Fitting a nanobody to a bacterial sigma factor domain

How does one binding surface satisfy aromatic rings, greasy side chains and negative charges that all lie close together? That is the problem posed by this site on our target, a bacterial protein containing an RNA polymerase sigma factor 70 region 4 type 2 domain. The binder is a nanobody of 120 residues. Every structure and every effect on binding here is a computational prediction, with nothing measured.

Target sequence: MNNETFTRVAEKIRELHSSYADILSLKFFYYYEDEEISRILNITPENVRTRLHRARKSLIRLLSQEQEATNHE

Starting nanobody: QVQLVESGGGLVQAGGSLRLSCAASGFTISDYAMNWFRRAPGKEREFVAAIISIEDRTFYTDSVQGRFTISRDHAKNTVSLQMNSLRPEDTAVYYCAALGKRDGKRSEYWGQGTRVTVSA

Computed backbone of the complex, before any changes:
């Protein structure tokens, strides 16, 4: 993935609700383990897994909308 | 030759302040999440604070929220922990750690730690 693609993904993450943005950044940009994320965000390990699942879906939806816009240009 | 070197630990009375510093060499801290962890006598290492590159967001464990401030200086390649209103339960060895990725895998670096003792 080139620098422009990484920059656009990071920008889309910032457009999400802060709880989704935080957990995605910790997991996928900084490679924190789920147990670490649980302690950092002060949420249960089950909540980490659920929030990651929902955050990924929201990001994918947002990226799909950007791809459709790019294709009309 | 990656290295993290903590400094600023010492003995302080309860209610006092200390500023810890962590100097990084061999890599650029702006590419990493910078962390402070601590290990109190007889306990496991626990998360204290983190700062990430994305908008300089900061995270703190509940027991230090409002008392400790993590910050970084990109020009000096250092991260700091300002510790105010110190309590005896803050007594621990404090470790600086850098977390990020290298070749698609988790990469982490740790310092050797600096001792903080808070007397009643």
């Amino acid at each position: 993935m080139n620098n422009e693609t990484f920059t656009r993904v990071a920008e889309k993450i910032r457009e999400l609700h802060s709880s989704y943005a935080d957990i995605l950044s910790l997991k996928f940009f900084y490679y924190y383990e789920d147990e670490e994320i649980s302690r950092i965000l002060n949420i249960t390990p089950e909540n980490v897994r659920t929030r990651l699942h929902r955050a990924r879906k929201s990001l994918i939806r947002l990226l799909s909308q950007e791809q459709e816009a790019t294709n009309h240009e | 030759q990656v290295q993290l070197v903590e400094s600023g630990g010492g003995l302080v009375q309860a209610g006092g302040s200390l500023r810890l510093s962590c100097a990084a060499s061999g890599f650029t801290i702006s590419d990493y999440a910078m962390n402070w962890f601590r290990r109190a006598p007889g306990k496991e290492r626990e998360f204290v604070a983190a700062i990430i590159s994305i908008e300089d967001r900061t995270f703190y464990t509940d027991s230090v929220q409002g008392r400790f401030t993590i910050s970084r200086d990109h020009a000096k390649n250092t991260v700091s922990l300002q510790m105010n209103s110190l309590r005896p339960e803050d007594t621990a060895v404090y470790y600086c750690a850098a977390l990020g990725k290298r070749d698609g895998k988790r990469s982490e670096y740790w310092g050797q730690g600096t001792r903080v003792t808070v007397s009643a």

Numbering runs sequentially along each chain, without an antibody scheme. Mutations are always in the binder, and each variant is compared with the working design, the best so far.

What is your call on A50F/F59E/G100S: keep, cut or indifferent? In the binder's CDR2, A50 grazes target Y32, while F59 rests on target D22, I40 and L41. G100 in CDR3 skims target Y30 and Y31. Cut; predicted binding worsens greatly, and no reliable bound arrangement emerges. A carboxylate facing D22 and two greasy residues is a plausible culprit, though any of the three mutations could contribute.

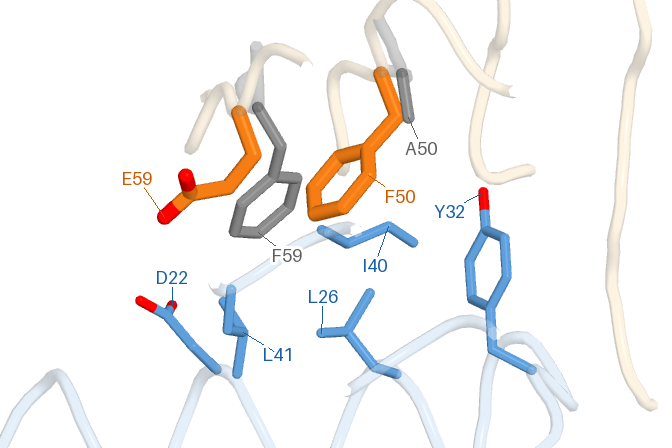
F59E and A50F, with old side chains in gray, new ones in orange, and target D22, L26, Y32, I40 and L41 in blue. The close-ups each come from a single predicted structure, whose polar contacts are dashed; the text counts only contacts that most of the models share.

What verdict would you give S53L/R57Y/K101Y? In CDR2, S53 makes a backbone hydrogen bond to target Y30 and R57 forms a salt bridge with target D22. K101 in CDR3 leans on target Y31. Unfavourable; computed binding falls steeply. The model cannot place this variant with confidence, but tyrosine cannot replace arginine's charge, which may be part of the cost.

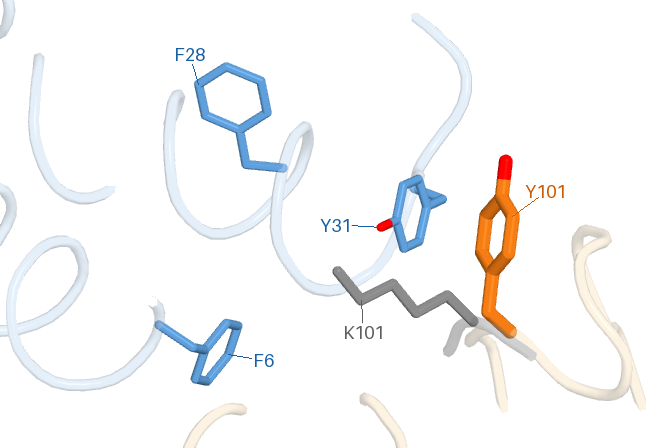
K101Y beside target F6, F28 and Y31.

How does I52N/R106I fare? I52 in CDR2 sits against target Y30. R106 in CDR3 lies on target Y31, hydrogen bonds to its backbone, and pairs with target E33 and E36. It fares worse in the prediction, with its position uncertain. Both swaps look mismatched: a polar amide replaces hydrocarbon against a ring, and hydrocarbon replaces a positive charge beside acids.

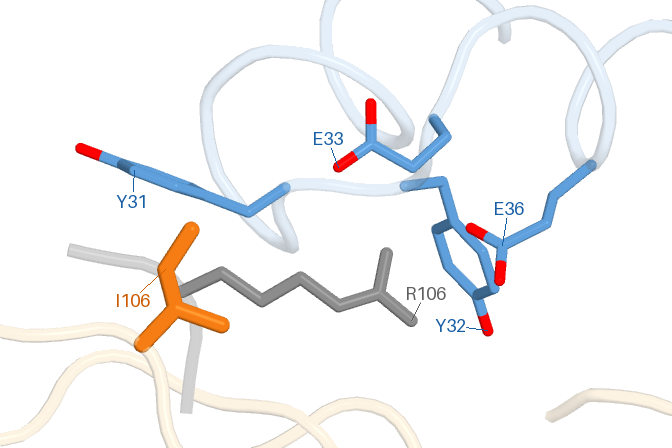
R106I, laid onto the working design's pose, with target Y31, Y32, E33 and E36.

Is binding enhanced by D31N/S53N/F59I? D31 in CDR1 brushes target Y30, S53 has its backbone hydrogen bond to that tyrosine, and F59 covers target D22, I40 and L41. No, modelled binding is greatly diminished. There is no dependable complex to inspect, but isoleucine may cover that patch less well than a broad ring.

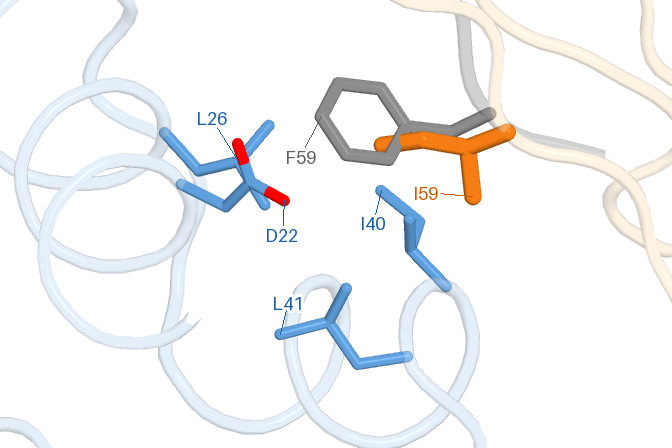
F59I with target D22, L26, I40 and L41.

Suppose you are considering ordering F59N/K101T, which replaces the ring on target I40 and L41 and the lysine on target Y31. Should it bind better or worse? Worse; expected binding drops, and the docking is uncertain. Both replacements are shorter and polar, so lost packing in two places is a reasonable guess.

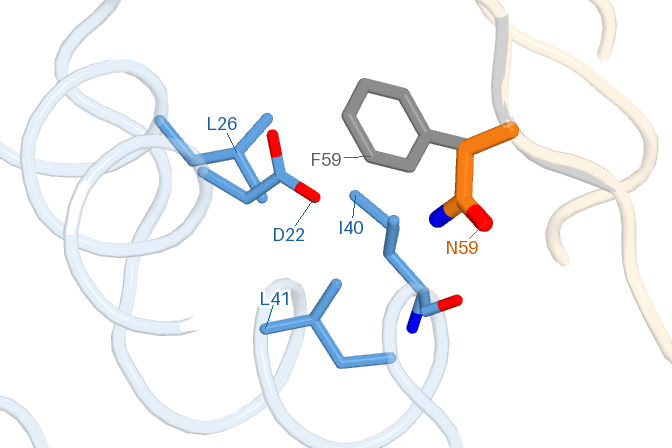
F59N, overlaid on the working design's pose, with target D22, L26, I40 and L41.

Would you keep, cut or shrug at K105G/R106G? In CDR3, K105 hardly reaches target Y31, whereas R106 engages that tyrosine and target E33 and E36. Cut; predicted binding worsens, leaving no trustworthy geometry. Removing the arginine side chain probably matters, and consecutive glycines may also loosen the loop.

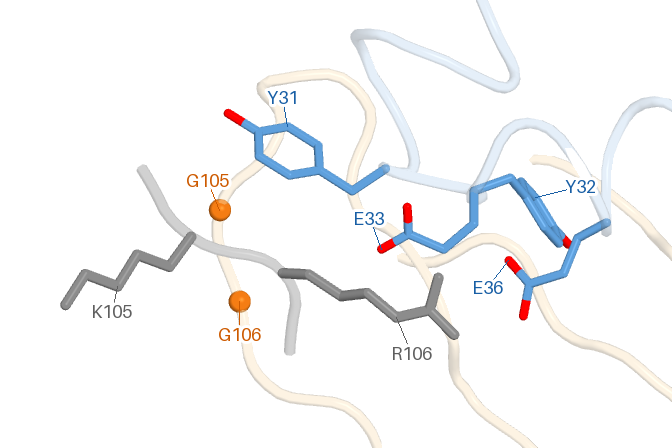
R106G and K105G, laid onto the working design's pose, with target Y31, Y32, E33 and E36.

What is your verdict on I52V/I54L? In CDR2, I52 touches target Y30, and I54 lies against target R14 and F29. Neutral; computed binding is about flat, and the working design stays. V52 still meets Y30, while L54 only grazes R14 and Y30. These positions seem to tolerate this modest reshaping of their hydrocarbon side chains.

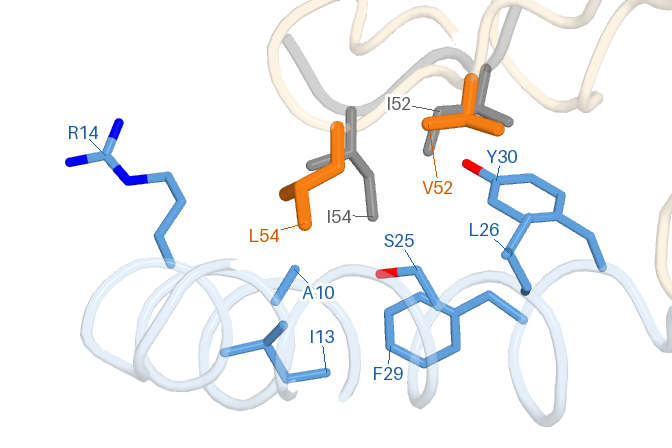
I54L and I52V amid target residues including R14, F29 and Y30.

How would you expect F59L/G100L to fare? F59 spans target D22, I40 and L41, and G100 sits at the fringe of target Y30 and Y31. It is predicted to fare worse, with no convincing placement. Leucine preserves greasiness at 59, so shape may matter there too, although the added bulk at 100 could share the blame.

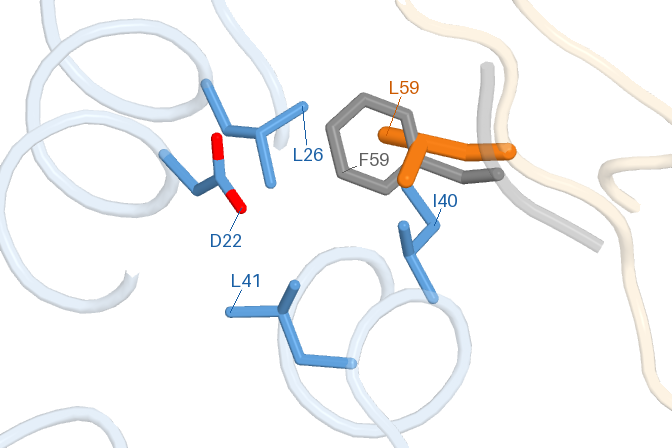
F59L with target D22, L26, I40 and L41.

Does I52V/G100I enhance binding? It trims the isoleucine on target Y30 and enlarges the glycine that skims target Y30 and Y31. No, modelled binding is essentially unaltered, and neither mutation is carried forward. V52 holds its contact, and I100 finds no lasting partner. Binder S53 and I54 gain hydrogen bonds to Y30, and I54 also packs against it, so extra contacts need not bring a predicted gain.

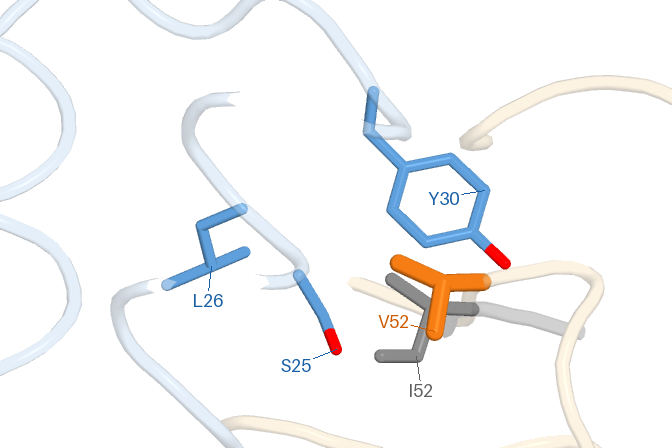
I52V beside target S25, L26 and Y30.

If you order F59W/L99Y/G104S, should you expect better or worse binding? F59 rests on target D22, I40 and L41. In CDR3, L99 meets target Y32, and G104 makes a backbone hydrogen bond to target Y31. Better; predicted binding improves, and this becomes the working design.

W59 retains the old contacts and also reaches target L26. Y99 stays on Y32 while touching and hydrogen bonding to target E36, and S104 has no stable contact. Elsewhere, binder E55 and R106 lose their salt bridges to target R14 and E36 respectively, and binder D62 loses its hydrogen bond to target N42. The larger rings plausibly outweigh these losses, though neither is tested alone.

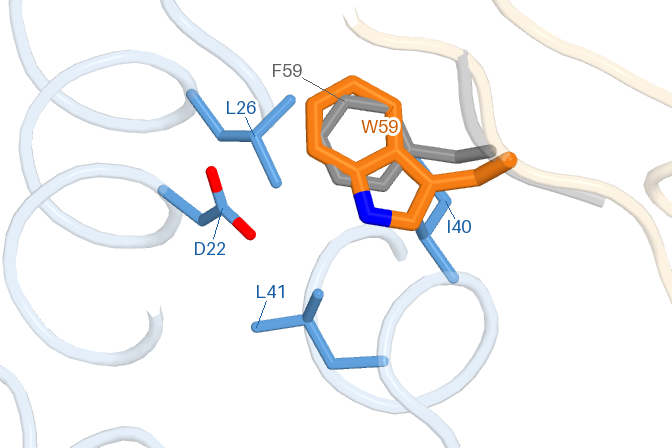
F59W with target D22, L26, I40 and L41.

Keep, cut or indifferent for K101P/S104G? K101 now both packs against and hydrogen bonds to target Y31, while S104 has no regular partner. Keep; computed binding improves, and both mutations join the working design. P101 lies on Y31, the restored G104 brushes it, and binder R106 regains its salt bridge to target E36. Proline's stiffness and glycine's freedom to turn may together settle CDR3 against the target.

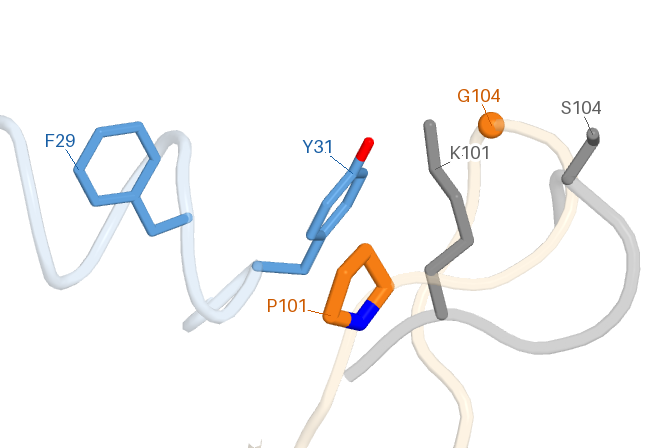
K101P and S104G beside target F29 and Y31.

How would you judge Y32K/W59R? The binder's own Y32, in CDR1, lightly touches target Y30, and W59 covers target D22, L26, I40 and L41. Unfavourable; predicted binding falls sharply, and no clear complex results. Arginine might in principle pair with D22, but it is probably a poor cover for the three hydrocarbon side chains. The CDR1 mutation may add to the damage.

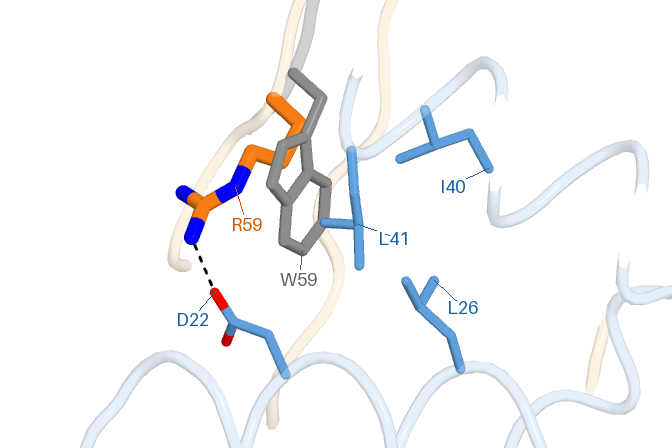
W59R with target D22, L26, I40 and L41.

How does I54F/W59L fare? I54 currently leans on target F29, and W59 stretches across target D22, L26, I40 and L41. It fares far worse in the model. F54 merely grazes target R14, and L59 reaches L26 and I40 but lets go of D22 and L41. Packing thins at both positions, which likely explains the drop.

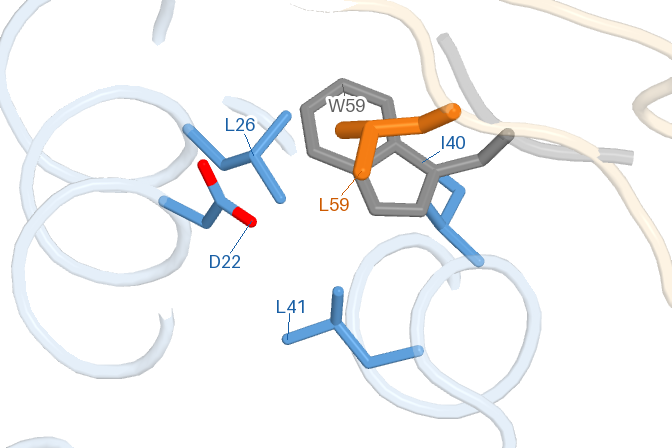
W59L with target D22, L26, I40 and L41.

Is binding enhanced by E55G/Y99I? E55 in CDR2 has no persistent contact at this stage, while Y99 touches target Y32 and E36 and hydrogen bonds to the latter. Yes, predicted binding is enhanced, and the working design takes both mutations. G55 skims target R14, I99 stays on Y32, and binder I54 gains a backbone hydrogen bond to target Y30. Against that, the bond from 99 to E36 goes, binder N35 stops packing on target Y32, and binder E108 comes near the like-charged E36. Glycine may let CDR2 sit more comfortably, but the contacts do not fully explain the gain.

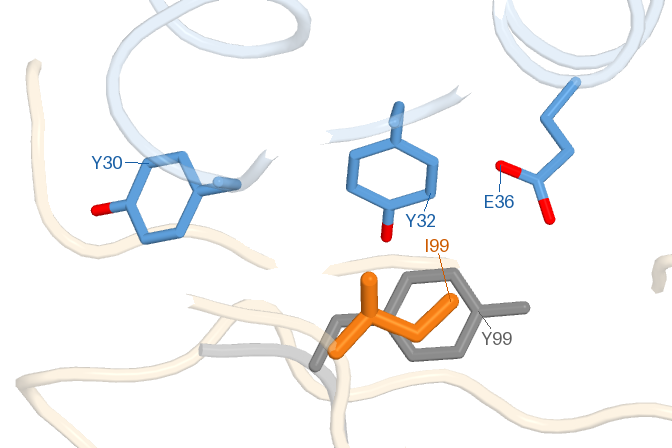
Y99I beside target Y30, Y32 and E36.

Before ordering D31M/N35I, would you bet on better or worse? Both positions are in CDR1, where D31 brushes target Y30 and N35 hydrogen bonds to target Y32. Much worse; expected binding plunges, and the binder's placement becomes unreliable. An isoleucine side chain cannot supply that hydrogen bond, which is a likely cost, though the methionine's share is unknown.

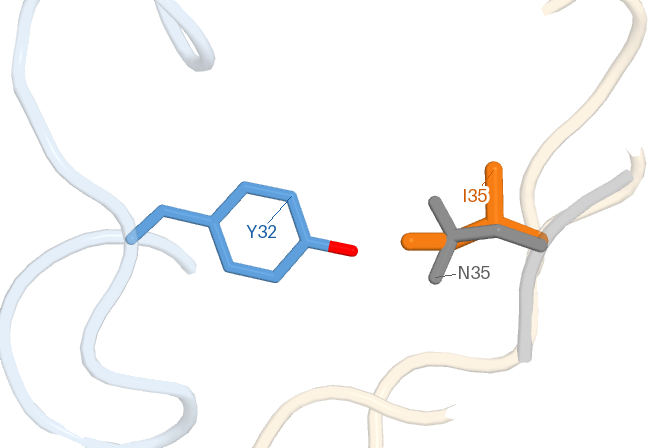
N35I beside target Y32.

What call do you make on G104N/R106I? G104 just reaches target Y31, while R106 lies on that residue, bonds to its backbone and pairs with target E36. Cut; modelled binding worsens severely, without a credible pose. Isoleucine offers neither charge nor side-chain hydrogen bonds, and asparagine may hinder a turn that glycine allows.

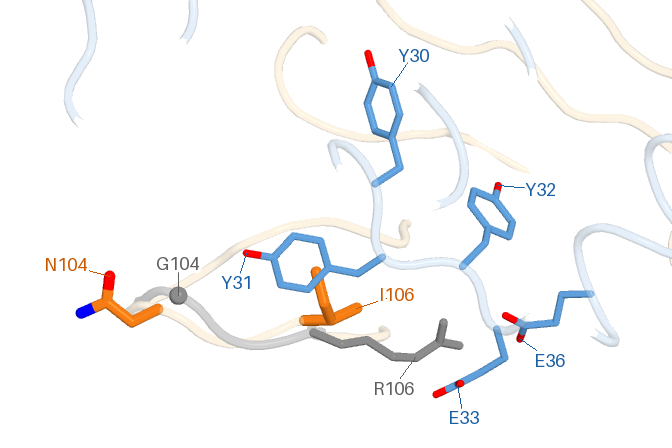
R106I and G104N, overlaid on the working design's pose, with target Y30, Y31, Y32, E33 and E36.

What verdict does I54V/R106Y earn? I54 contacts target F29 and Y30, with a backbone hydrogen bond to Y30, and R106 links target Y31 and E36. Unfavourable; computed binding goes far down, and the new contacts cannot be read reliably. Tyrosine can pack and donate a hydrogen bond, so arginine's charge or reach may be what is missing, alongside any cost of shortening I54.

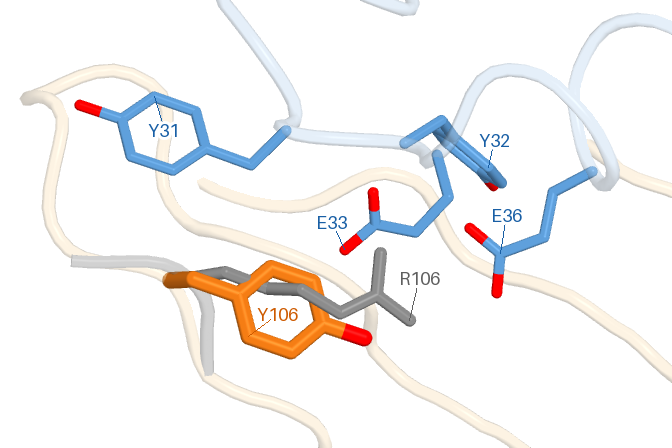
R106Y, laid onto the working design's pose, with target Y31, Y32, E33 and E36.

How does I52F/R106V compare with the working design? I52 sits on target Y30, and R106 holds target Y31 and E36. It is predicted to fare far worse, with no well-defined docking. Valine lacks arginine's polar interactions, and phenylalanine may crowd a position where the smaller valine is tolerated.

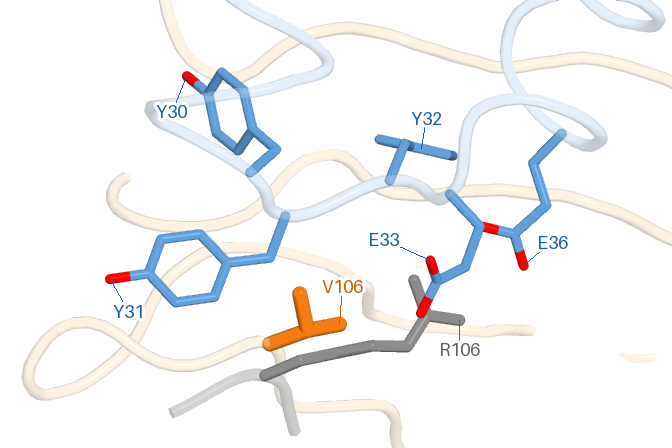
R106V, overlaid on the working design's pose, with target Y30, Y31, Y32, E33 and E36.

The best design overall carries E55G/F59W/L99I/K101P relative to the start, with position 104 back at glycine. Its predicted binding is far better than the starting nanobody's, although confidence in the modelled interface is only moderate.

Final sequence: QVQLVESGGGLVQAGGSLRLSCAASGFTISDYAMNWFRRAPGKEREFVAAIISIGDRTWYTDSVQGRFTISRDHAKNTVSLQMNSLRPEDTAVYYCAAIGPRDGKRSEYWGQGTRVTVSA

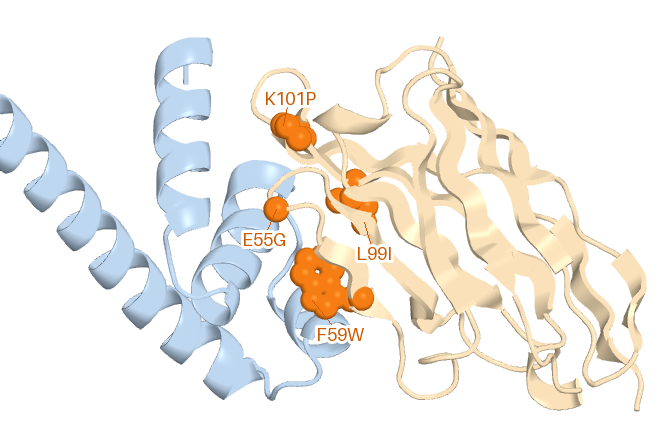
The whole final complex, with the target pale blue, the binder pale orange, and side chains that differ from the start as orange spheres.

So what does this target want from a binder? The predictions favour a broad aromatic side chain at binder position 59, with tryptophan covering target D22, L26, I40 and L41. They also favour arginine at 106, where one residue can lie on target Y31, bond to its backbone and pair with target E36. Every variant that removes the ring at 59 or the arginine at 106 is predicted to bind worse, although each carries other mutations too.

Around the target's tyrosines, the favoured design sets compact nonpolar side chains: I52 and I54 against target Y30, P101 against target Y31, I99 against target Y32, and A33 against both Y30 and Y32. Framework F47 adds packing on target I40. Polar groups have specific partners, with binder N35 bonding to target Y32, S53 making a backbone bond to target Y30, and R57 pairing with target D22. Glycine appears to suit binder positions 55 and 104, which make little contact.

The predictions argue against smaller aliphatic, polar or charged residues at 59 and against uncharged replacements at 106. More tentatively, they discourage a polar or bulky aromatic residue at 52, a ring at 54, and giving up the polar side chains at 35, 53 and 57.